# Substitutions in a minibinder against a bacterial abortive phage resistance protein

The surface covered on the target, a bacterial abortive phage resistance protein, comprised several helical segments together with neighbouring strands and loops. The binder was a 67-residue miniprotein with three helices.

Target sequence: MPRKLNRRPPSRNIAQKILIACEGSKTEPIYFNSIRNELRSSTLDIIVLPHQNKTDPRSIVERLIEERQQRKDNQQWSKEDEAWAVFDGDEHIEKSLENWQSAINRATSQKINLAITNPCFELWYLIHFQDHFAQINRDRLVNLLGKHIPNYDKSMCLYPKPLKSLTEQAIQRAEKMAKQIERNELSEHSNPCCSGLPKLISSLLSLENS

Starting binder sequence: MNMFDGKSQAELERAYRRALRKRKKYGVKISPENRRTYARAVRTGEAPAIFFYQFAIDVLIRKKLRQ

The two are predicted to dock like this:
């Protein structure tokens, strides 16, 4: 166990597991795998699940439940271990509110954590470099990101360079965004959302923020 | 950080009611099943479900306004 809920003290326990299931096959897995490779932690086992054909929110959540259960059956799952579903918002909600709501309800009841980025994961990349609160679509967002990362491509590995040194700022910007949404300080129909991802990243990087 | 972390039951109920008023104001349709599910989440203090309900309402409003 960490000192209270972190991994600072030396430990002879089995490494904490964080399972991550992503909607995308490129951007998100590359990012999380790059963090794993940079950390090379003996106390944290970051497990990015292989991409599958079904990437709707409910399927992602169900996969995590199944993977967790398999580990429980092998006595390889502890109270400290976490399971995280990472997916986008807008397109899924517009396609099937029923699937979206089912995923959220199932995740909540089964203690699956949610990291949702809207319009897409590149919003997380963008807020490493700047604040952004205005409504923006996916194409415009990627174009804006290109001003910071020339010729940006979904297959690029951006961690640790340039993102590692900027990640604490990104966390602060995401928290600022969440506070403005909470107080209704953004437009009534704001679409930028980076919910849950700062908490996931803080857990992966063992940031002492609590 | 989840924006609903540490919220009291009363705060969650107010957030839910704000989302319902916004849904009605813009004519966004939510199935009776989904509405019951969110009402249950409020009663059980499941804060993430309330946040994502509000978020979904905003998305559907934006879709409606584009049309």
């Amino acid at each position: 166990m960490p000192r209270k809920l972190n991994r600072r003290p030396p430990s002879r326990n089995i490494a904490q597991k964080i399972l991550i299931a992503c909607e995308g096959s490129k951007t998100e897995p590359i990012y999380f795998n790059s963090i794993r490779n940079e950390l090379r932690s003996s106390t944290l086992d970051i497990i990015v699940l292989p991409h599958q054909n079904k990437t709707d929110p409910r399927s992602i959540v169900e996969r995590l439940i199944e993977e967790r259960q398999q580990r429980k059956d092998n006595q390889q799952w502890s109270k400290e271990d976490e399971a995280w579903a990472v997916f986008d918002g807008d397109e899924h909600i517009e396609k099937s509110l029923e699937n979206w709501q089912s995923a959220i309800n199932r995740a909540t009841s089964q203690k699956i954590n949610l990291a949702i980025t809207n319009p897409c994961f590149e919003l997380w990349y963008l807020i490493h470099f700047q604040d952004h609160f205005a409504q923006i679509n996916r194409d415009r967002l990627v174009n804006l990101l290109g001003k910071h990362i020339p010729n940006y491509d979904k297959s690029m590995c951006l961690y640790p360079k340039p993102l590692k040194s900027l990640t604490e700022q990104a966390i602060q910007r995401a928290e600022k965004m969440a506070k403005q949404i909470e107080r209704n300080e953004l437009s009534e129909h704001s679409n930028p959302c980076c919910s849950g991802l700062p908490k996931l990243i803080s857990s992966l990087l063992s940031l002492e923020n609590s | 950080m989840n924006m609903f972390d540490g919220k009291s039951q009363a705060e969650l109920e107010r957030a839910y009611r704000r989302a319902l008023r916004k849904r009605k104001k813009y004519g966004v349709k939510i199935s009776p099943e989904n509405r019951r599910t969110y009402a249950r989440a409020v009663r059980t203090g499941e804060a993430p479900a309330i946040f994502f309900y509000q978020f979904a309402i905003d998305v559907l409003i934006r879709k409606k306004l584009r049309q």

All complexes of target and binder were modelled, and the binding outcomes drawn from them are predictions, not measurements. Each round altered the running best and was compared with it.

## Helix 3 opposite target W100 and I104

Round 1 made the substitution F52->L in binder helix 3. The starting design could not be placed reliably on the target, so F52 had no assignable contacts. The variant came out ahead in the prediction and became the running best. L52 lay against target W100, I104, L114 and I116, and its backbone hydrogen-bonded to W100. Leucine probably fitted this hydrophobic patch more easily than the bulkier ring.

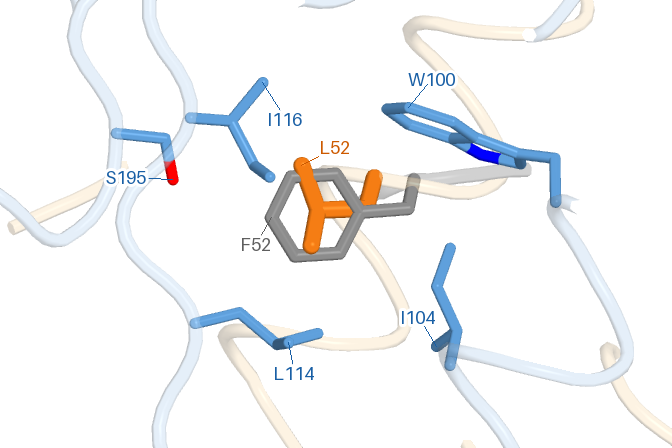
Binder F52->L beside target W100, I104, L114 and I116, with the old side chain gray, the new one orange and target residues blue. In every panel, a dashed line is a polar contact in that particular model; only those that persist from model to model count as bonds in the text.

Round 2 replaced that leucine, and its contacts with the hydrophobic patch, through L52->V. Predicted binding was far weaker, and leucine was retained. The valine variant had no reliably modelled binding position. Valine branches next to the backbone, which may have strained the helix or crowded its approach to the target.

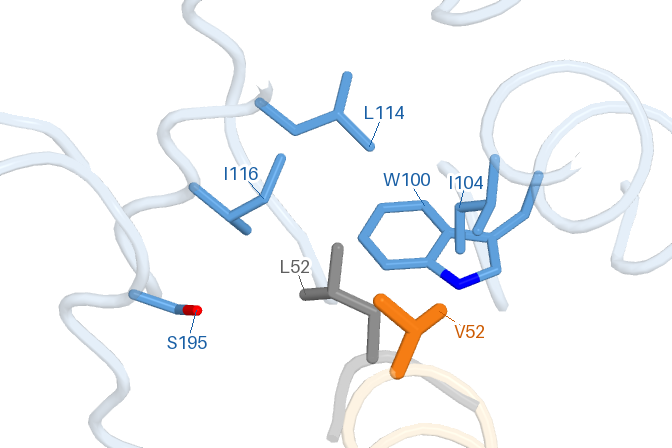
Binder L52->V, superimposed on the earlier design's pose, with target W100, I104, L114 and I116.

## Around helix 2 and the start of helix 3

Round 3 combined N34->T in helix 2 with P48->Q in helix 3. Binder N34 had rested against target L97 and Q101, whereas P48 had no consistent partner. Predicted affinity was higher, and both substitutions were carried forward. T34 hydrogen-bonded to target Q101, and Q48 to the backbones of target L114 and S195 and the S195 side chain. Hydrogen bonds also appeared from binder N2 to the target G196 backbone and from the binder F4 backbone to target E182. Unlike proline, glutamine offers an amide suited to exposed strand backbone, but this round did not separate the two substitutions.

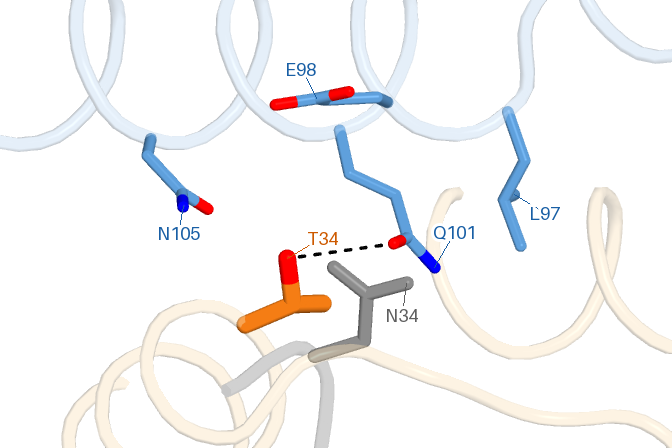
Binder N34->T with target L97, E98, Q101 and N105.

Round 4 introduced I30->R in the loop before helix 2, where isoleucine had only grazed target L97 and Q101. The change was predicted to be severely damaging and was not kept. R30 found no lasting partner, the new bonds from binder N2 and F4 disappeared, and binder Y53 lost its hydrogen bond to target N105. Isoleucine may have supported the binder's own fold, since its slight target contact did not explain so large an effect.

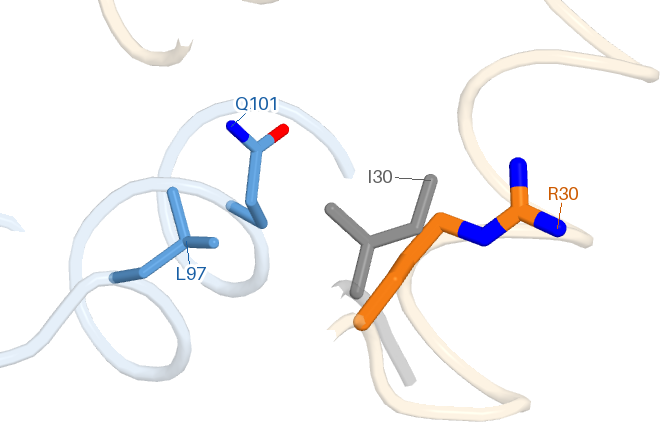
Binder I30->R near target L97 and Q101.

## The central face of helix 3

In round 5, A56->V enlarged a binder residue that had sat against target I93. The variant came out behind in the prediction, so alanine stayed. V56 touched target W100 and Q101 instead. Binder T37 gained a hydrogen bond to target N105, but binder V59 left target E94, and the bonds from binder N2 and F4 were lost. A branched side chain here probably disturbed the seating of the helix.

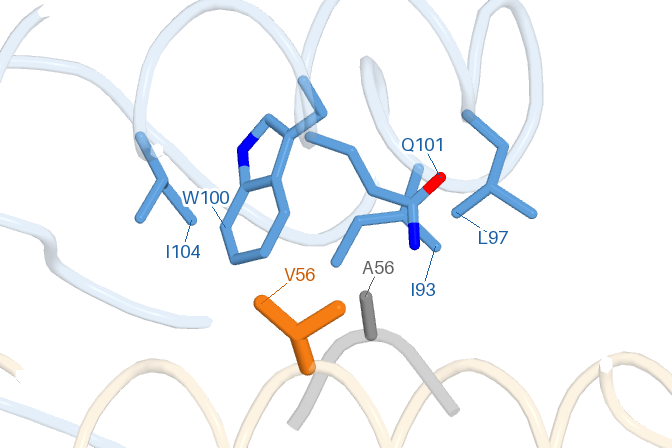
Binder A56->V among target I93, L97, W100, Q101 and I104.

Round 6 tested L52->A, removing a leucine that in the running best touched target I104 and I116. Predicted binding was far stronger, and this became the running best. A52 kept the I104 contact, and its backbone hydrogen-bonded to target W100. Binder I30 now met target L97, and binder E33 and T37 met target Q101, although T37 left target N105 and the bonds from binder N2 and F4 were lost. Across phenylalanine, leucine, valine and alanine, the likeliest reading was that position 52 favored a small, helix-forming residue without branching next to the backbone.

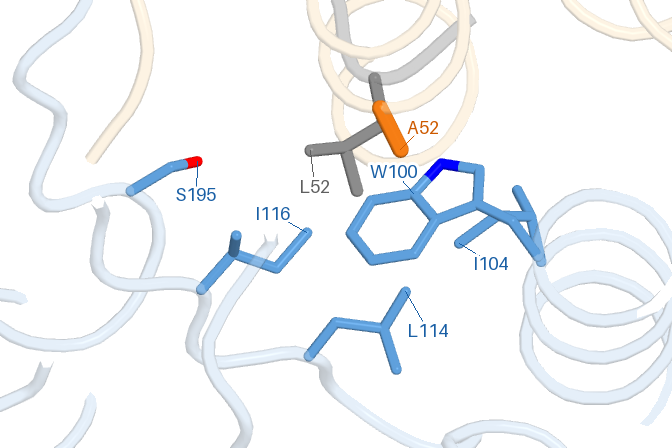
Binder L52->A facing target W100, I104, L114 and I116.

Round 7 made A49->Y one helical turn away, where alanine had lightly brushed target I104 and T108. The substitution was predicted to stabilize the complex and was carried forward. Y49 lay against target A107, T108, I112 and L114 and hydrogen-bonded to the backbones of A107 and I112. Binder N2, M3 and S31 gained contacts with target S195, L186 and Q101, respectively, while those just gained by binder I30, E33 and T37 fell away. The ring appeared to fill space where the target helix ended, with its hydroxyl able to reach backbone groups.

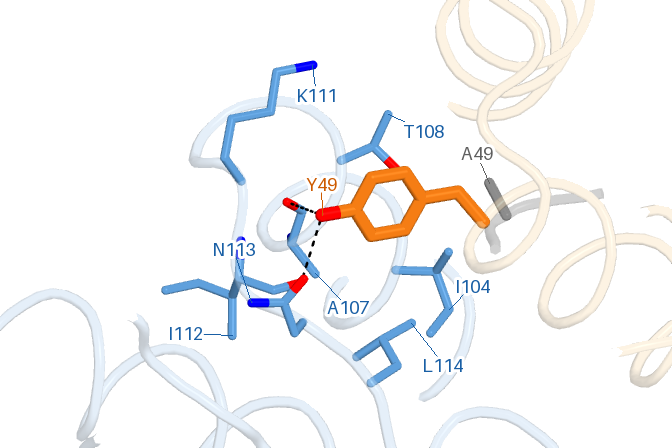
Binder A49->Y with target A107, T108, I112 and L114.

## The target rim from E182 to S190

Round 8 paired K7->R with D58->M. Binder K7, in a loop, had formed a salt bridge with target E182; D58, in helix 3, had touched target L186 and S187 and hydrogen-bonded to the S187 backbone. Predicted affinity was lower, and neither change was kept. R7 preserved the salt bridge, while M58 touched target L186 and S190 without the hydrogen bond. Binder R18 and K22 gained contacts with target E185, and binder F51 with target I181, but binder N2, M3 and Y53 lost interactions. The decline could not be assigned to either substitution alone.

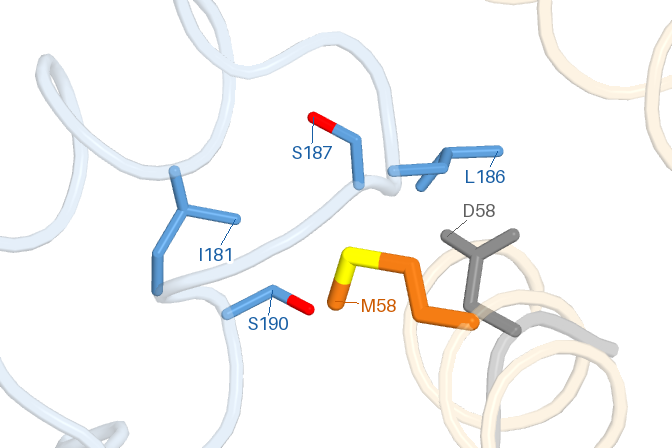
Binder D58->M beside target I181, L186, S187 and S190.

Round 9 changed only the aspartate that had contacted target L186 and S187, as D58->Y. Predicted binding was essentially unchanged, and the running best stood. Y58 leaned on target E188, while binder M3 and Q54 left target L186 and binder Y49 no longer packed against target I112. The aspartate's hydrogen bond therefore seemed dispensable, or was offset by the new contact.

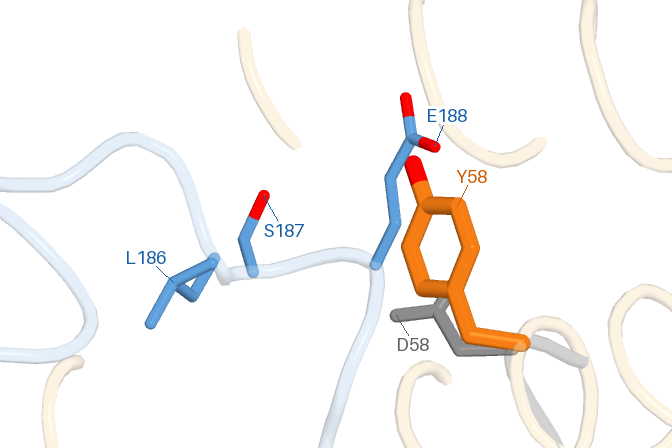
Binder D58->Y with target L186, S187 and E188.

## The target strand at L114 and helix at N105

Round 10 applied Q48->S to the binder glutamine, which by then hydrogen-bonded to target N113 and the L114 backbone. The variant came out far behind in the prediction and was set aside. S48 made no persistent target contact, binder N2 and M3 lost interactions, and the binder A52 backbone lost its bond to target W100. Serine was probably too short to reach the strand.

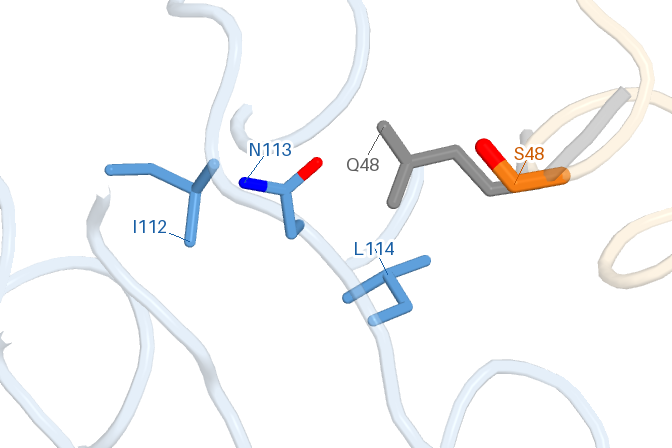
Binder Q48->S opposite target I112, N113 and L114.

In round 11, E33->R reversed the charge of a helix 2 residue that had rested on target N105. The change was predicted to be tolerated, without advantage, and was not adopted. R33 kept that contact, although binder Y53 lost its bond to the target N105 backbone. Against a neutral amide, the sign of the charge apparently mattered little.

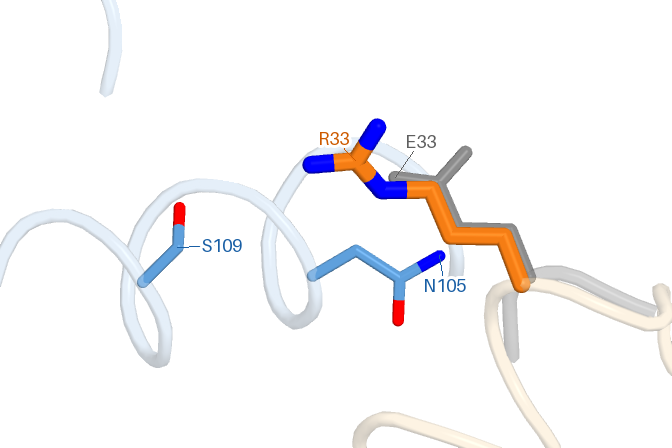
Binder E33->R near target N105 and S109.

Round 12 made Y53->Q in helix 3. The tyrosine had touched target I104 and hydrogen-bonded to target N105 and T108. Predicted affinity stayed about level, and tyrosine was retained. Q53 still touched I104 and bonded to the N105 side chain, which may have been sufficient. Binder T37 gained contact with target T108, while binder S31 and T34 lost bonds to target Q101 and binder M3 left target L186.

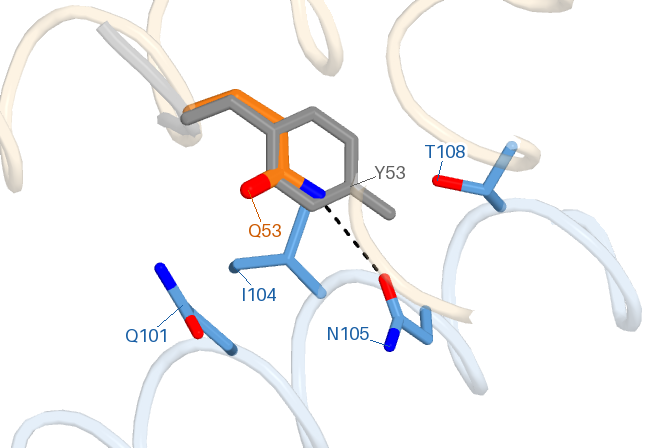
Binder Y53->Q with target Q101, I104, N105 and T108.

## Charged residues at the interface edges

Round 13 introduced R62->Y late in helix 3, where arginine had hydrogen-bonded to the target E188 backbone. This was predicted to destabilize the complex greatly, and arginine stayed. The binder shifted on the target: its Y62 and F55 met target H189, while its M3, S31 and E33 lost contacts. Arginine's reach and positive charge probably suited this acidic rim better than a rigid, neutral ring.

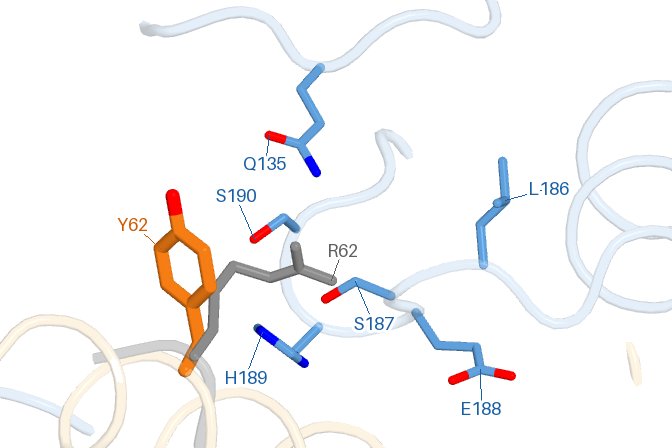
Binder R62->Y beside target S187, E188, H189 and S190.

Round 14 used E46->D to shorten a binder loop residue that had formed a salt bridge with target K111. The variant came out about even in the prediction and was not kept. D46 had no regular target partner, and binder M3 and Q54 left target L186. The salt bridge presumably contributed little, as is common for ion pairs exposed to water.

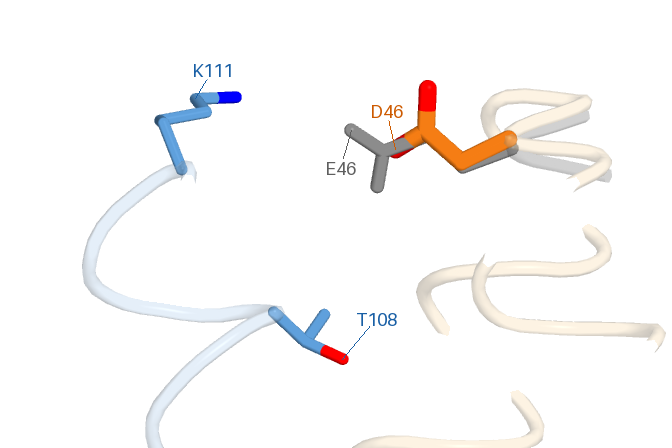
Binder E46->D near target T108 and K111.

Round 15 combined R18->L in helix 1 with D58->W. Binder R18 had formed a salt bridge with target E185, and D58 had contacted target L186 and S187. Predicted binding was about the same, leaving the running best in place. L18 had no sustained target contact, while W58 lay against target S187 and S190. Both positions seemed permissive, although opposing effects could have cancelled.

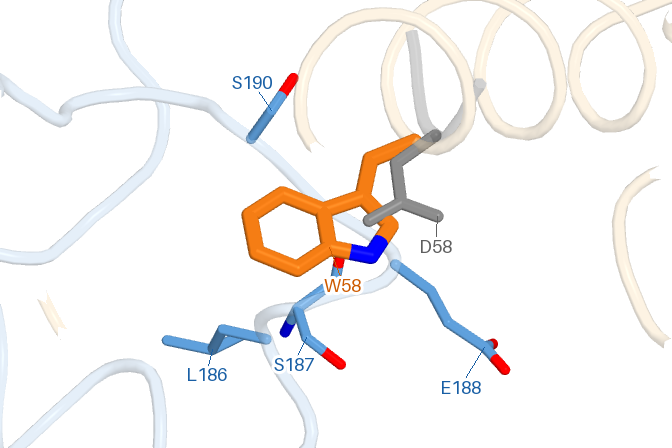
Binder D58->W with target L186, S187, E188 and S190.

## The whole interface

The best design overall came from round 7 and differed from the start by N34->T, P48->Q, A49->Y and F52->A. Its predicted binding was far stronger than that of the start, and its interface was modelled with confidence.

Final binder sequence: MNMFDGKSQAELERAYRRALRKRKKYGVKISPETRRTYARAVRTGEAQYIFAYQFAIDVLIRKKLRQ

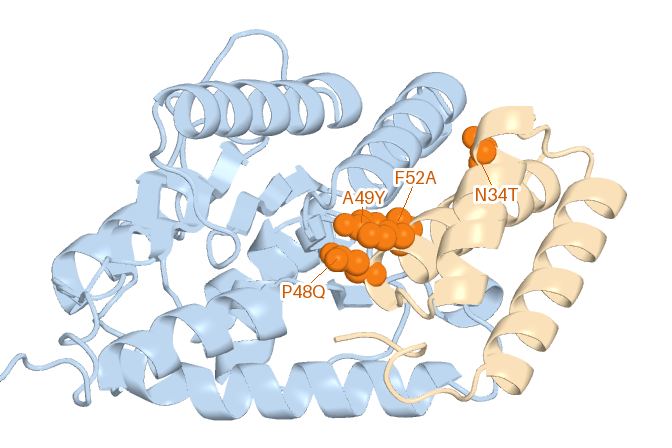
The final complex, with the target pale blue, the binder pale orange and side chains that differ from the start as orange spheres.

The predictions favored an interface carried by binder helix 3. They preferred alanine at positions 52 and 56, facing target I93, W100 and I104, with binder F51, F55, V59 and L60 supplying surrounding hydrophobic contacts that were not varied. They also favored side chains able to reach and hydrogen-bond to target backbone: glutamine at 48, tyrosine at 49 and arginine at 62. Binder T34 added polar contacts with target Q101 and N105 but was never tested alone.

Binder positions 33, 46, 53 and 58 accepted the single substitutions tried, without predicted gain. The predictions argued against valine at 52 or 56, phenylalanine at 52, serine at 48, arginine at 30, tyrosine at 62, and the pairing of arginine at 7 with methionine at 58.